The target is a PilZ domain-containing protein from Microvirga: MIQGTTERRASRRFPTHLEGRISHADHPFVIDCVVRDLSETGVRIALSEPGEIPLEFDLEIPDQGASATVRLVWTNGTELGGMFV

The starting binder is a nanobody, numbered sequentially along its chain: DVQLVESGGGLVQPGGSLRLSCAASGRSISDLLMGWFRQAPGKEREFVVAIIANVIKGDAVSLEGRFTISRDNAKNTVYLQINSLRPEDTAVYYCASTTRISYRLSLDPEDYDYWGQGTLVTVSS

Co-folded model of the target and the binder:
Amino acid sequence: MIQGTTERRASRRFPTHLEGRISHADHPFVIDCVVRDLSETGVRIALSEPGEIPLEFDLEIPDQGASATVRLVWTNGTELGGMFV
Amino acid sequence: DVQLVESGGGLVQPGGSLRLSCAASGRSISDLLMGWFRQAPGKEREFVVAIIANVIKGDAVSLEGRFTISRDNAKNTVYLQINSLRPEDTAVYYCASTTRISYRLSLDPEDYDYWGQGTLVTVSS
Repeated sequence: MIQGTTERRASRRFPTHLEGRISHADHPFVIDCVVRDLSETGVRIALSEPGEIPLEFDLEIPDQGASATVRLVWTNGTELGGMFV
Repeated sequence: DVQLVESGGGLVQPGGSLRLSCAASGRSISDLLMGWFRQAPGKEREFVVAIIANVIKGDAVSLEGRFTISRDNAKNTVYLQINSLRPEDTAVYYCASTTRISYRLSLDPEDYDYWGQGTLVTVSS
């Protein structure tokens, strides 16, 4: 059984407040968001509105000129955690 | 056929913690989209969290700071840890799953095919 800890064991995450945009290549879908935590392997994102999120999506951070493809790991409807592909 | 059995509910004081379990049979949790829902007295069933179990390898995933999700593939079980419990968290908690593939993750209970019986969490005072 791999439980009993409340701490993450993945790469260290850093708090952020980066405005972002979630989109999907094949479906008309754009949601504004805020990147709340960032690591070498993953991201935690707050959505500007509650919604259903694609299992794989593009994340753009305009002020950084950065973009990435993200695979969804979990969501509670207003936030999500994902891993970079 | 997928069968889901929740456990771990109980009576707890505000500020306490509980770990809910959802044991699956019939399919590996690696093949399932799994979610947790809850239903408070007099309320509609509401979405709590969903997880794509095949991308989490034994690690806990912290949500909004009070909920942590983890899995144990050997036991075919997903866990929901609830910390800092509040009276508003009083509800029957349900584990649900589906094998239907979509490009989006659904928050709608009607899109989940398999349900457990539920486990009651009561936060006193």

All structures and effects described here come from computation, and none from experiment.

The first design applies I56V+S102V+R104L to the starting nanobody, our initial template. Ile56 in CDR2 rests on target Val73, while in CDR3 Ser102 grazes target Leu55 and Arg104 lies against target Phe29. The predicted consequence for complex formation is a large loss. The variant has no dependable pose, and with three mutations at once we cannot assign the blame.

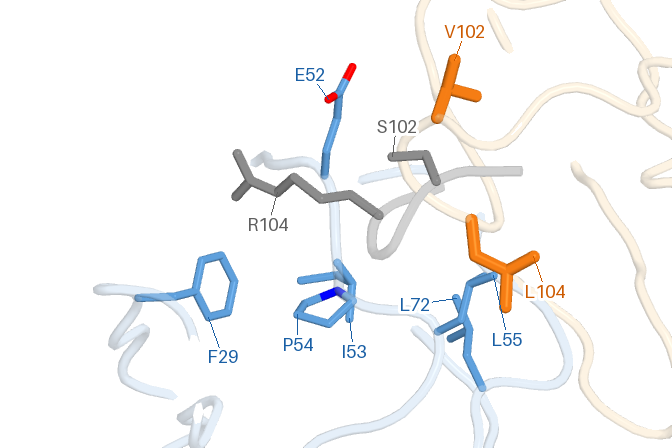
R104L and S102V overlaid on the template pose near target Phe29 and Glu52 to Leu55, with old side chains gray, new ones orange and target residues blue. The close-ups each come from a single predicted structure, whose polar contacts are dashed; a bond that most other predictions lack is treated as absent in the text.

G58Y puts an aromatic ring on a CDR2 glycine that has no regular contact with the target. After this mutation, the binder is predicted to bind much more loosely. No convincing complex emerges. Glycine takes little room and allows unusual backbone angles, and the loop may need either property.

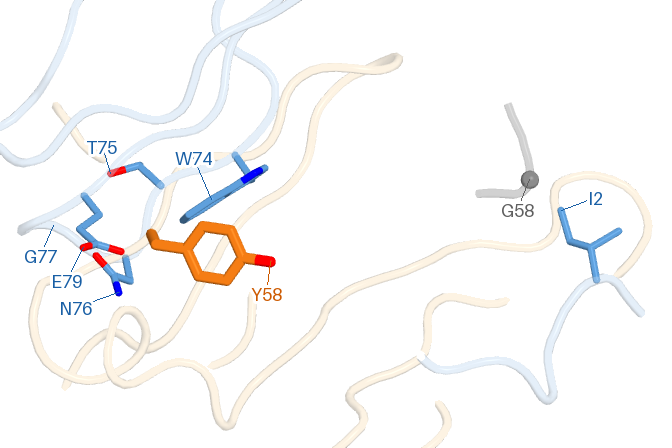
G58Y overlaid on the template pose near target Trp74 to Gly77.

I52F alters a CDR2 residue that nestles against target Leu55, Leu72 and Val73 and shares a backbone hydrogen bond with Val73. Should the binder carry it, affinity is expected to fall sharply. The model cannot place the variant reliably. Phenylalanine is just as suited to a hydrophobic patch, so I suspect shape: a larger, flat ring could push the paired backbones apart.

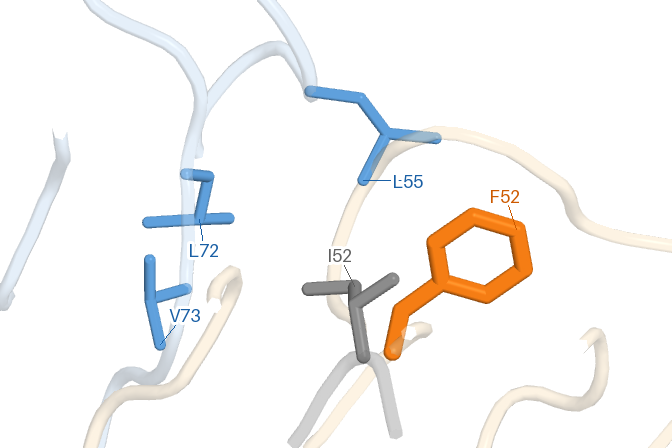
I52F overlaid on the template pose beside target Leu55, Leu72 and Val73.

Consider Y103L in CDR3, where the tyrosine lies against target His24, His27 and Pro54 and its backbone hydrogen-bonds to target Leu55. Relative to the template, predicted affinity is lowered. The pose becomes uncertain. Leucine can offer the same backbone bond, so the missing piece is probably the broad ring, a good partner for histidine and proline.

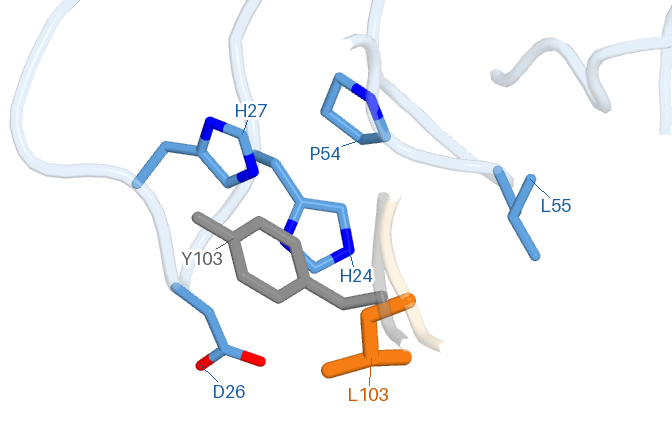
Y103L with target His24, Asp26, His27, Pro54 and Leu55.

G58A+R104H+L107M changes the CDR2 glycine, the arginine on target Phe29, and CDR3 Leu107, which touches target Glu52 and hydrogen-bonds to it through its backbone. The computed result is a large loss of binding. There are no trustworthy new contacts to inspect. Replacing Gly58 could be enough, but the other mutations may contribute.

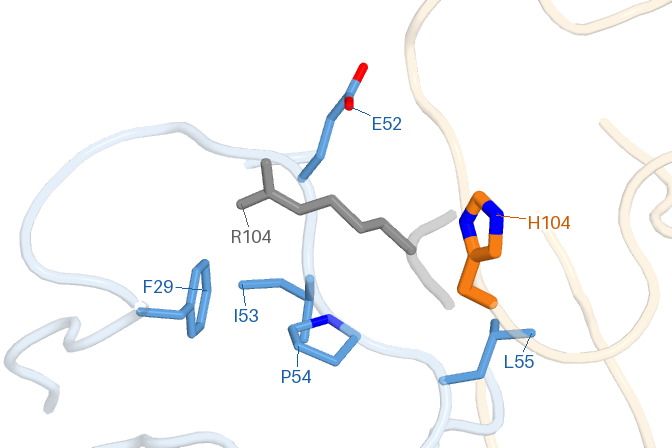
R104H overlaid on the template pose near target Phe29 and Glu52 to Leu55.

K57Y+G58E+I101A changes two CDR2 residues and one in CDR3, none in regular contact with the target. With these mutations, the binder is expected to bind more loosely. Its position is no longer well defined. Lost contacts cannot explain that, so altered loop shape is a possibility, with Gly58 again one suspect among three.

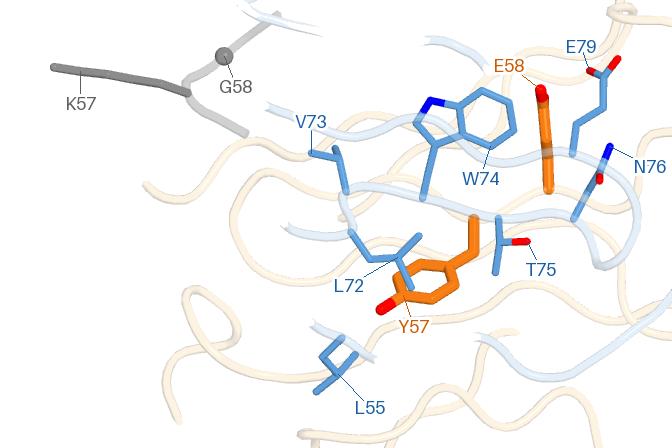
K57Y and G58E overlaid on the template pose near target Leu72 to Asn76.

G58I gives the same noncontacting glycine a branched aliphatic side chain. Should the binder carry it, affinity is predicted to drop steeply. Again no reliable pose appears. Tyrosine and isoleucine are each costly on their own, which suggests that this position needs glycine's small size or flexibility.

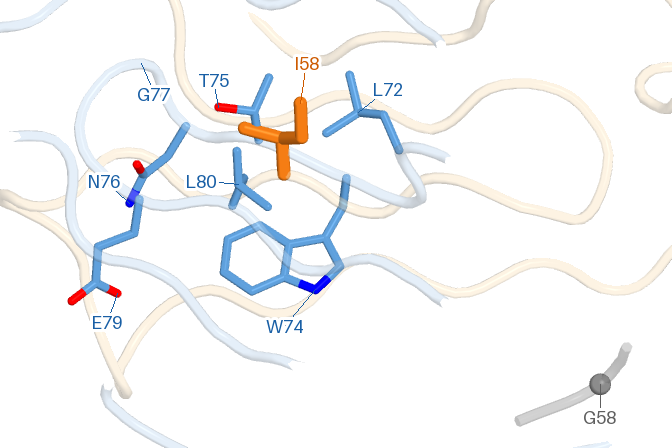
G58I overlaid on the template pose near target Leu72 and Trp74 to Gly77.

Take R104Y+L105N+S106G, three consecutive CDR3 mutations. Arg104 touches target Phe29 and Ser106 brushes target Glu52, while Leu105 sits against target Leu55, Leu72 and Thr75 and pairs its backbone with target Ile53. Predicted affinity is far below the template's. The model finds no settled arrangement. A polar asparagine in Leu105's largely hydrophobic site is a plausible cause, though glycine could also loosen the loop, and no mutation is isolated.

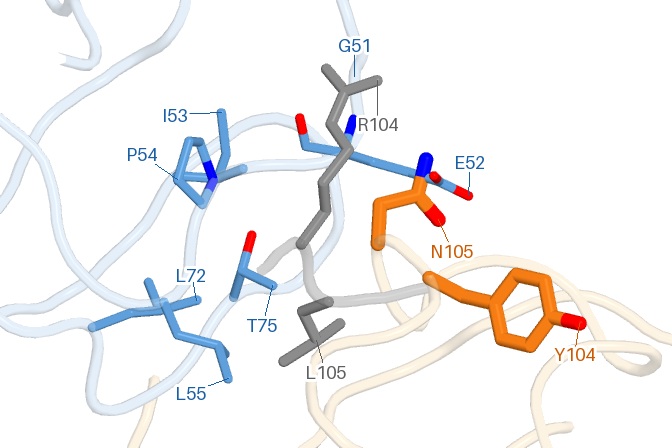
L105N and R104Y overlaid on the template pose near target Ile53, Leu55, Leu72 and Thr75.

V55H replaces a CDR2 valine that leans on target Val73. The modelled effect on complex formation is a heavy loss. The variant cannot be positioned with confidence. A polar, rigid imidazole is probably a poor substitute for an aliphatic group against a valine.

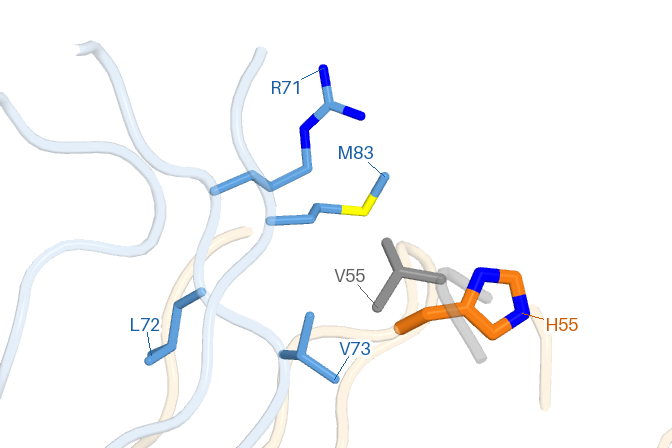
V55H overlaid on the template pose near target Arg71, Val73 and Met83.

R104D reverses the charge of the CDR3 residue touching target Phe29. After this mutation, the binder is predicted to bind far more weakly. No credible pose remains. Aspartate lacks arginine's long hydrocarbon stem, and its negative charge may be unwelcome near target Glu52.

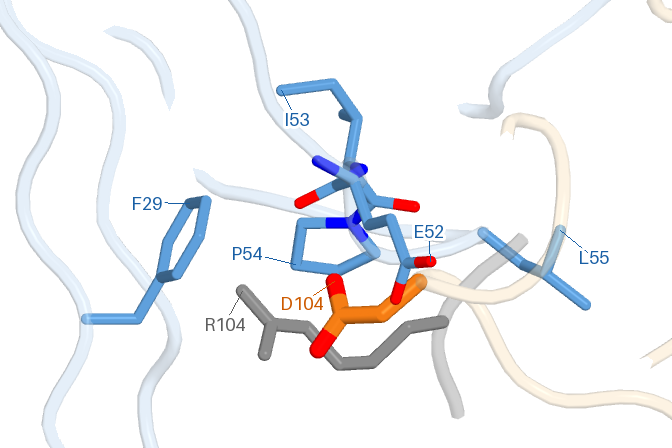
R104D overlaid on the template pose near target Phe29 and Glu52 to Leu55.

I101A+R104L+D111Y lies entirely in CDR3. Ile101 has no regular target contact, Arg104 touches target Phe29, and Asp111 sits close to the like charge of target Glu52. Should the binder carry all three, its affinity is expected to rise, and this design becomes the template.

Leu104 now lies against target Glu52, Ile53 and Pro54, whereas Ala101 and Tyr111 make no consistent contact. Elsewhere, binder Tyr103 gains contact with target Asp26 and a hydrogen bond to its backbone, and binder Leu107 leaves target Glu52 for Gly77. Better hydrophobic packing and relief of charge repulsion are both plausible, but we cannot divide the credit. Since R104L and I101A also appear in earlier designs that fare worse, those losses probably depend on the accompanying mutations.

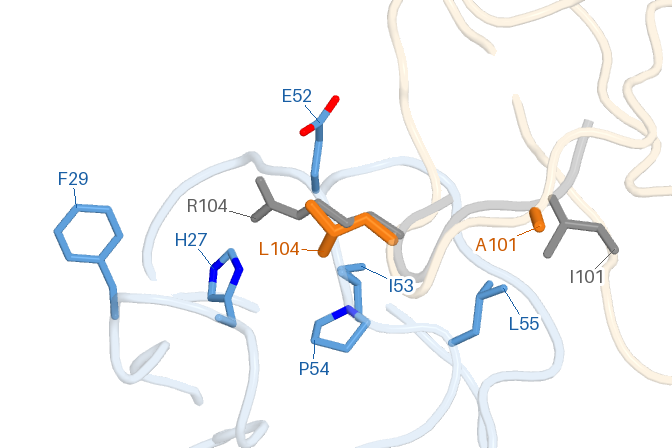
R104L and I101A with target His27, Phe29 and Glu52 to Leu55.

Consider S102T, which adds a methyl group to the CDR3 serine grazing target Leu55. Predicted affinity is neither raised nor lowered, and the template keeps serine. Threonine makes the same glancing contact, so the methyl apparently finds little to do.

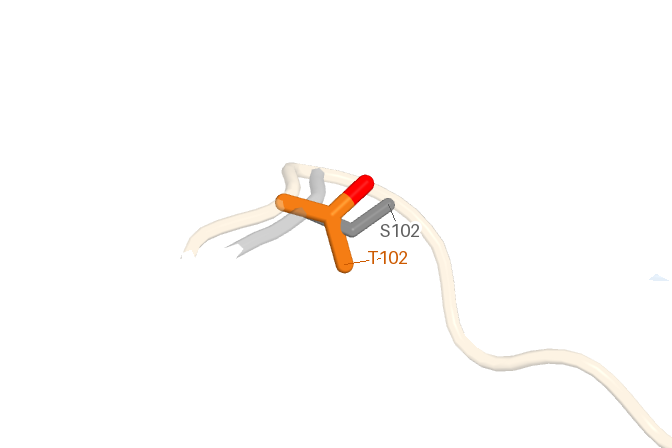
S102T, with no target residue close enough to draw.

N54D puts a negative charge on a CDR2 residue with no regular target contact. The prediction shows essentially no difference in binding, so the template stays. Asp54 does reach target Arg71 and form a salt bridge, and binder Val55 gains contact with target Val73. An exposed ion pair may barely repay the cost of shedding water.

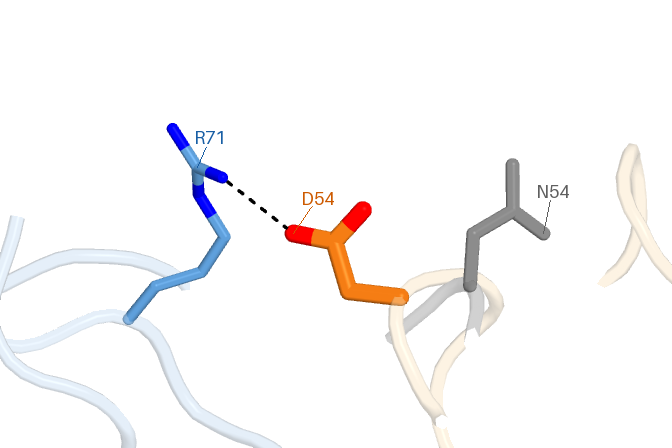
N54D with target Arg71.

L33I reshapes a CDR1 leucine that does not consistently reach the target. After this mutation, the binder is predicted to bind tighter, and the design becomes the template. Ile33 now touches target Leu55. Moving the side chain's branch closer to the backbone seems to let it join the hydrophobic cluster there, without any added bulk.

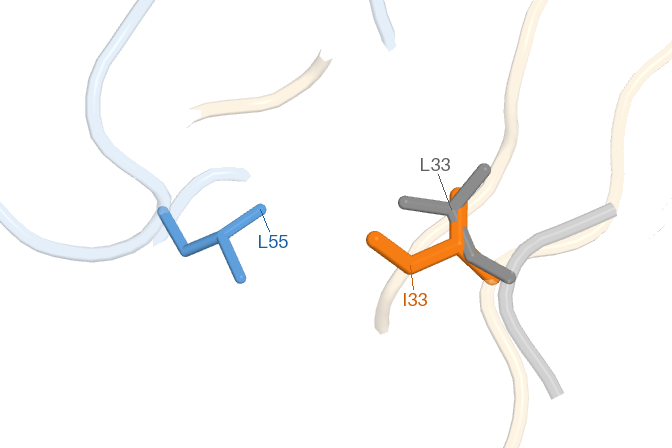
L33I with target Leu55.

Y103A removes the CDR3 ring that now contacts target His24, Asp26 and His27. This tyrosine hydrogen-bonds to His27 and to the backbone of Asp26, and pairs its own backbone with target Leu55. Should the binder carry alanine, affinity is predicted to fall a long way. The pose is no longer reliable. Taken with Y103L, this suggests an anchor that needs tyrosine's ring and perhaps its hydroxyl.

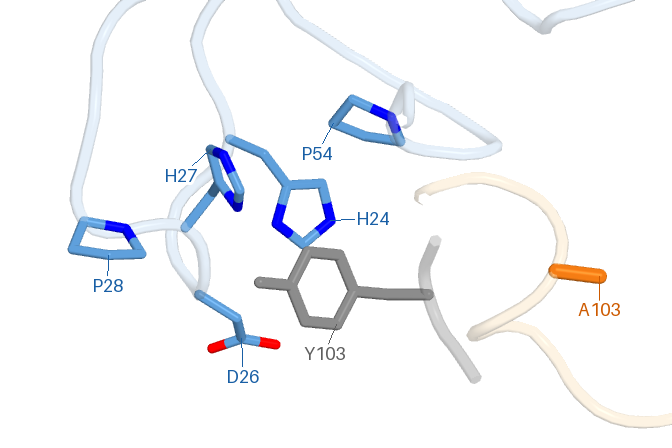
Y103A overlaid on the template pose near target His24, Asp26, His27 and Pro54.

Take V55L in CDR2, where the valine only brushes target Val73 in the current template. Computed affinity is about level, and valine is retained. The leucine skims target Val73 and Met83 without settling against either. This edge position seems to accept a larger aliphatic group, in contrast to histidine on the earlier template.

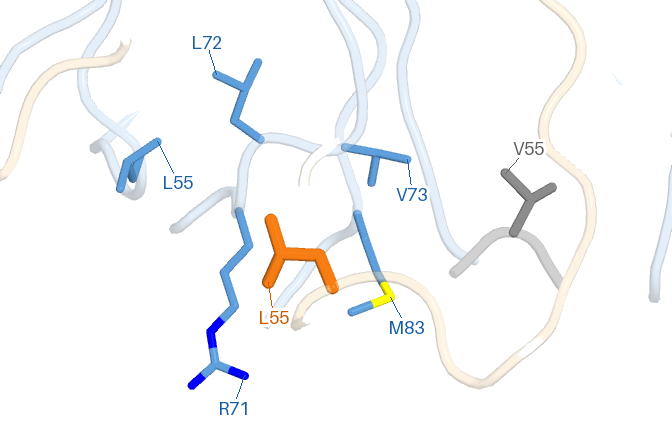
V55L near target Val73 and Met83, with the previous binder overlaid on the new pose.

S106E replaces a CDR3 serine that now hydrogen-bonds to target Glu52. The predicted consequence is a large loss of binding. No well-defined complex forms in the model. The likely reason is that a small hydrogen-bond donor gives way to a longer carboxylate, which would repel Glu52.

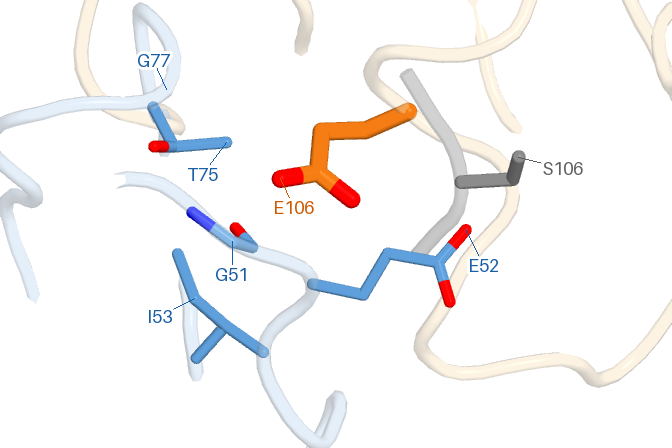
S106E overlaid on the template pose near target Gly51, Glu52 and Ile53.

N54D returns, now on the template containing Ile33, where CDR2 Asn54 just grazes target Met83. With this mutation, the binder is expected to bind tighter, and the change is carried forward. Yet Asp54 makes no consistent target contact, not even the earlier salt bridge to Arg71. The contacts do not explain the gain, and since the same mutation was neutral before, I would be wary of generalizing from it.

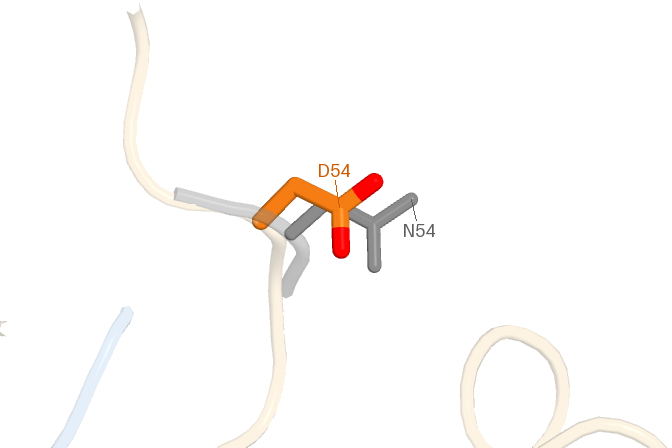
N54D, with no target residue near enough to show.

The best design overall carries L33I+N54D+I101A+R104L+D111Y and is predicted to bind far better than the start, with a confidently modelled interface: DVQLVESGGGLVQPGGSLRLSCAASGRSISDLIMGWFRQAPGKEREFVVAIIADVIKGDAVSLEGRFTISRDNAKNTVYLQINSLRPEDTAVYYCASTTRASYLLSLDPEYYDYWGQGTLVTVSS

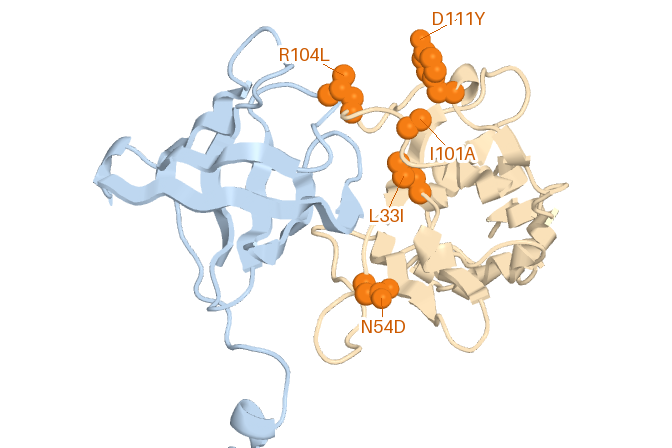
The final complex, with the target pale blue, the binder pale orange and side chains that differ from the start as orange spheres.

The predictions favor a binder that pairs backbones with the target on both sides of a hydrophobic patch. In CDR2, Ala50 and Ile52 hydrogen-bond to target Thr75 and Val73, and in CDR3, Tyr103 and Leu105 do so to target Leu55 and Ile53. Aliphatic side chains cover the patch, with binder Ile33, Ile52 and Leu105 converging on target Leu55 and the latter two also reaching Leu72. Position 103 favors tyrosine against target His24, Asp26 and His27. Leucine suits position 104 beside target Ile53 and Pro54, although its gain comes only in combination. Target Glu52 is served by the small donor Ser106 and by the backbone of Leu107, whose hydrogen bond is back in the final model.

The framework contributes too, though no design tests it. Binder Phe47 and Val49 meet target Asn76, Val61 and Leu63 lie against target Trp74, and Glu64 forms a salt bridge with target Arg44 despite the nearby target Glu79.

The predictions argue against acidic residues at binder positions 104 and 106, phenylalanine at 52, histidine at 55 and trimming Tyr103. They also favor keeping Gly58, even though it makes no regular contact with the target.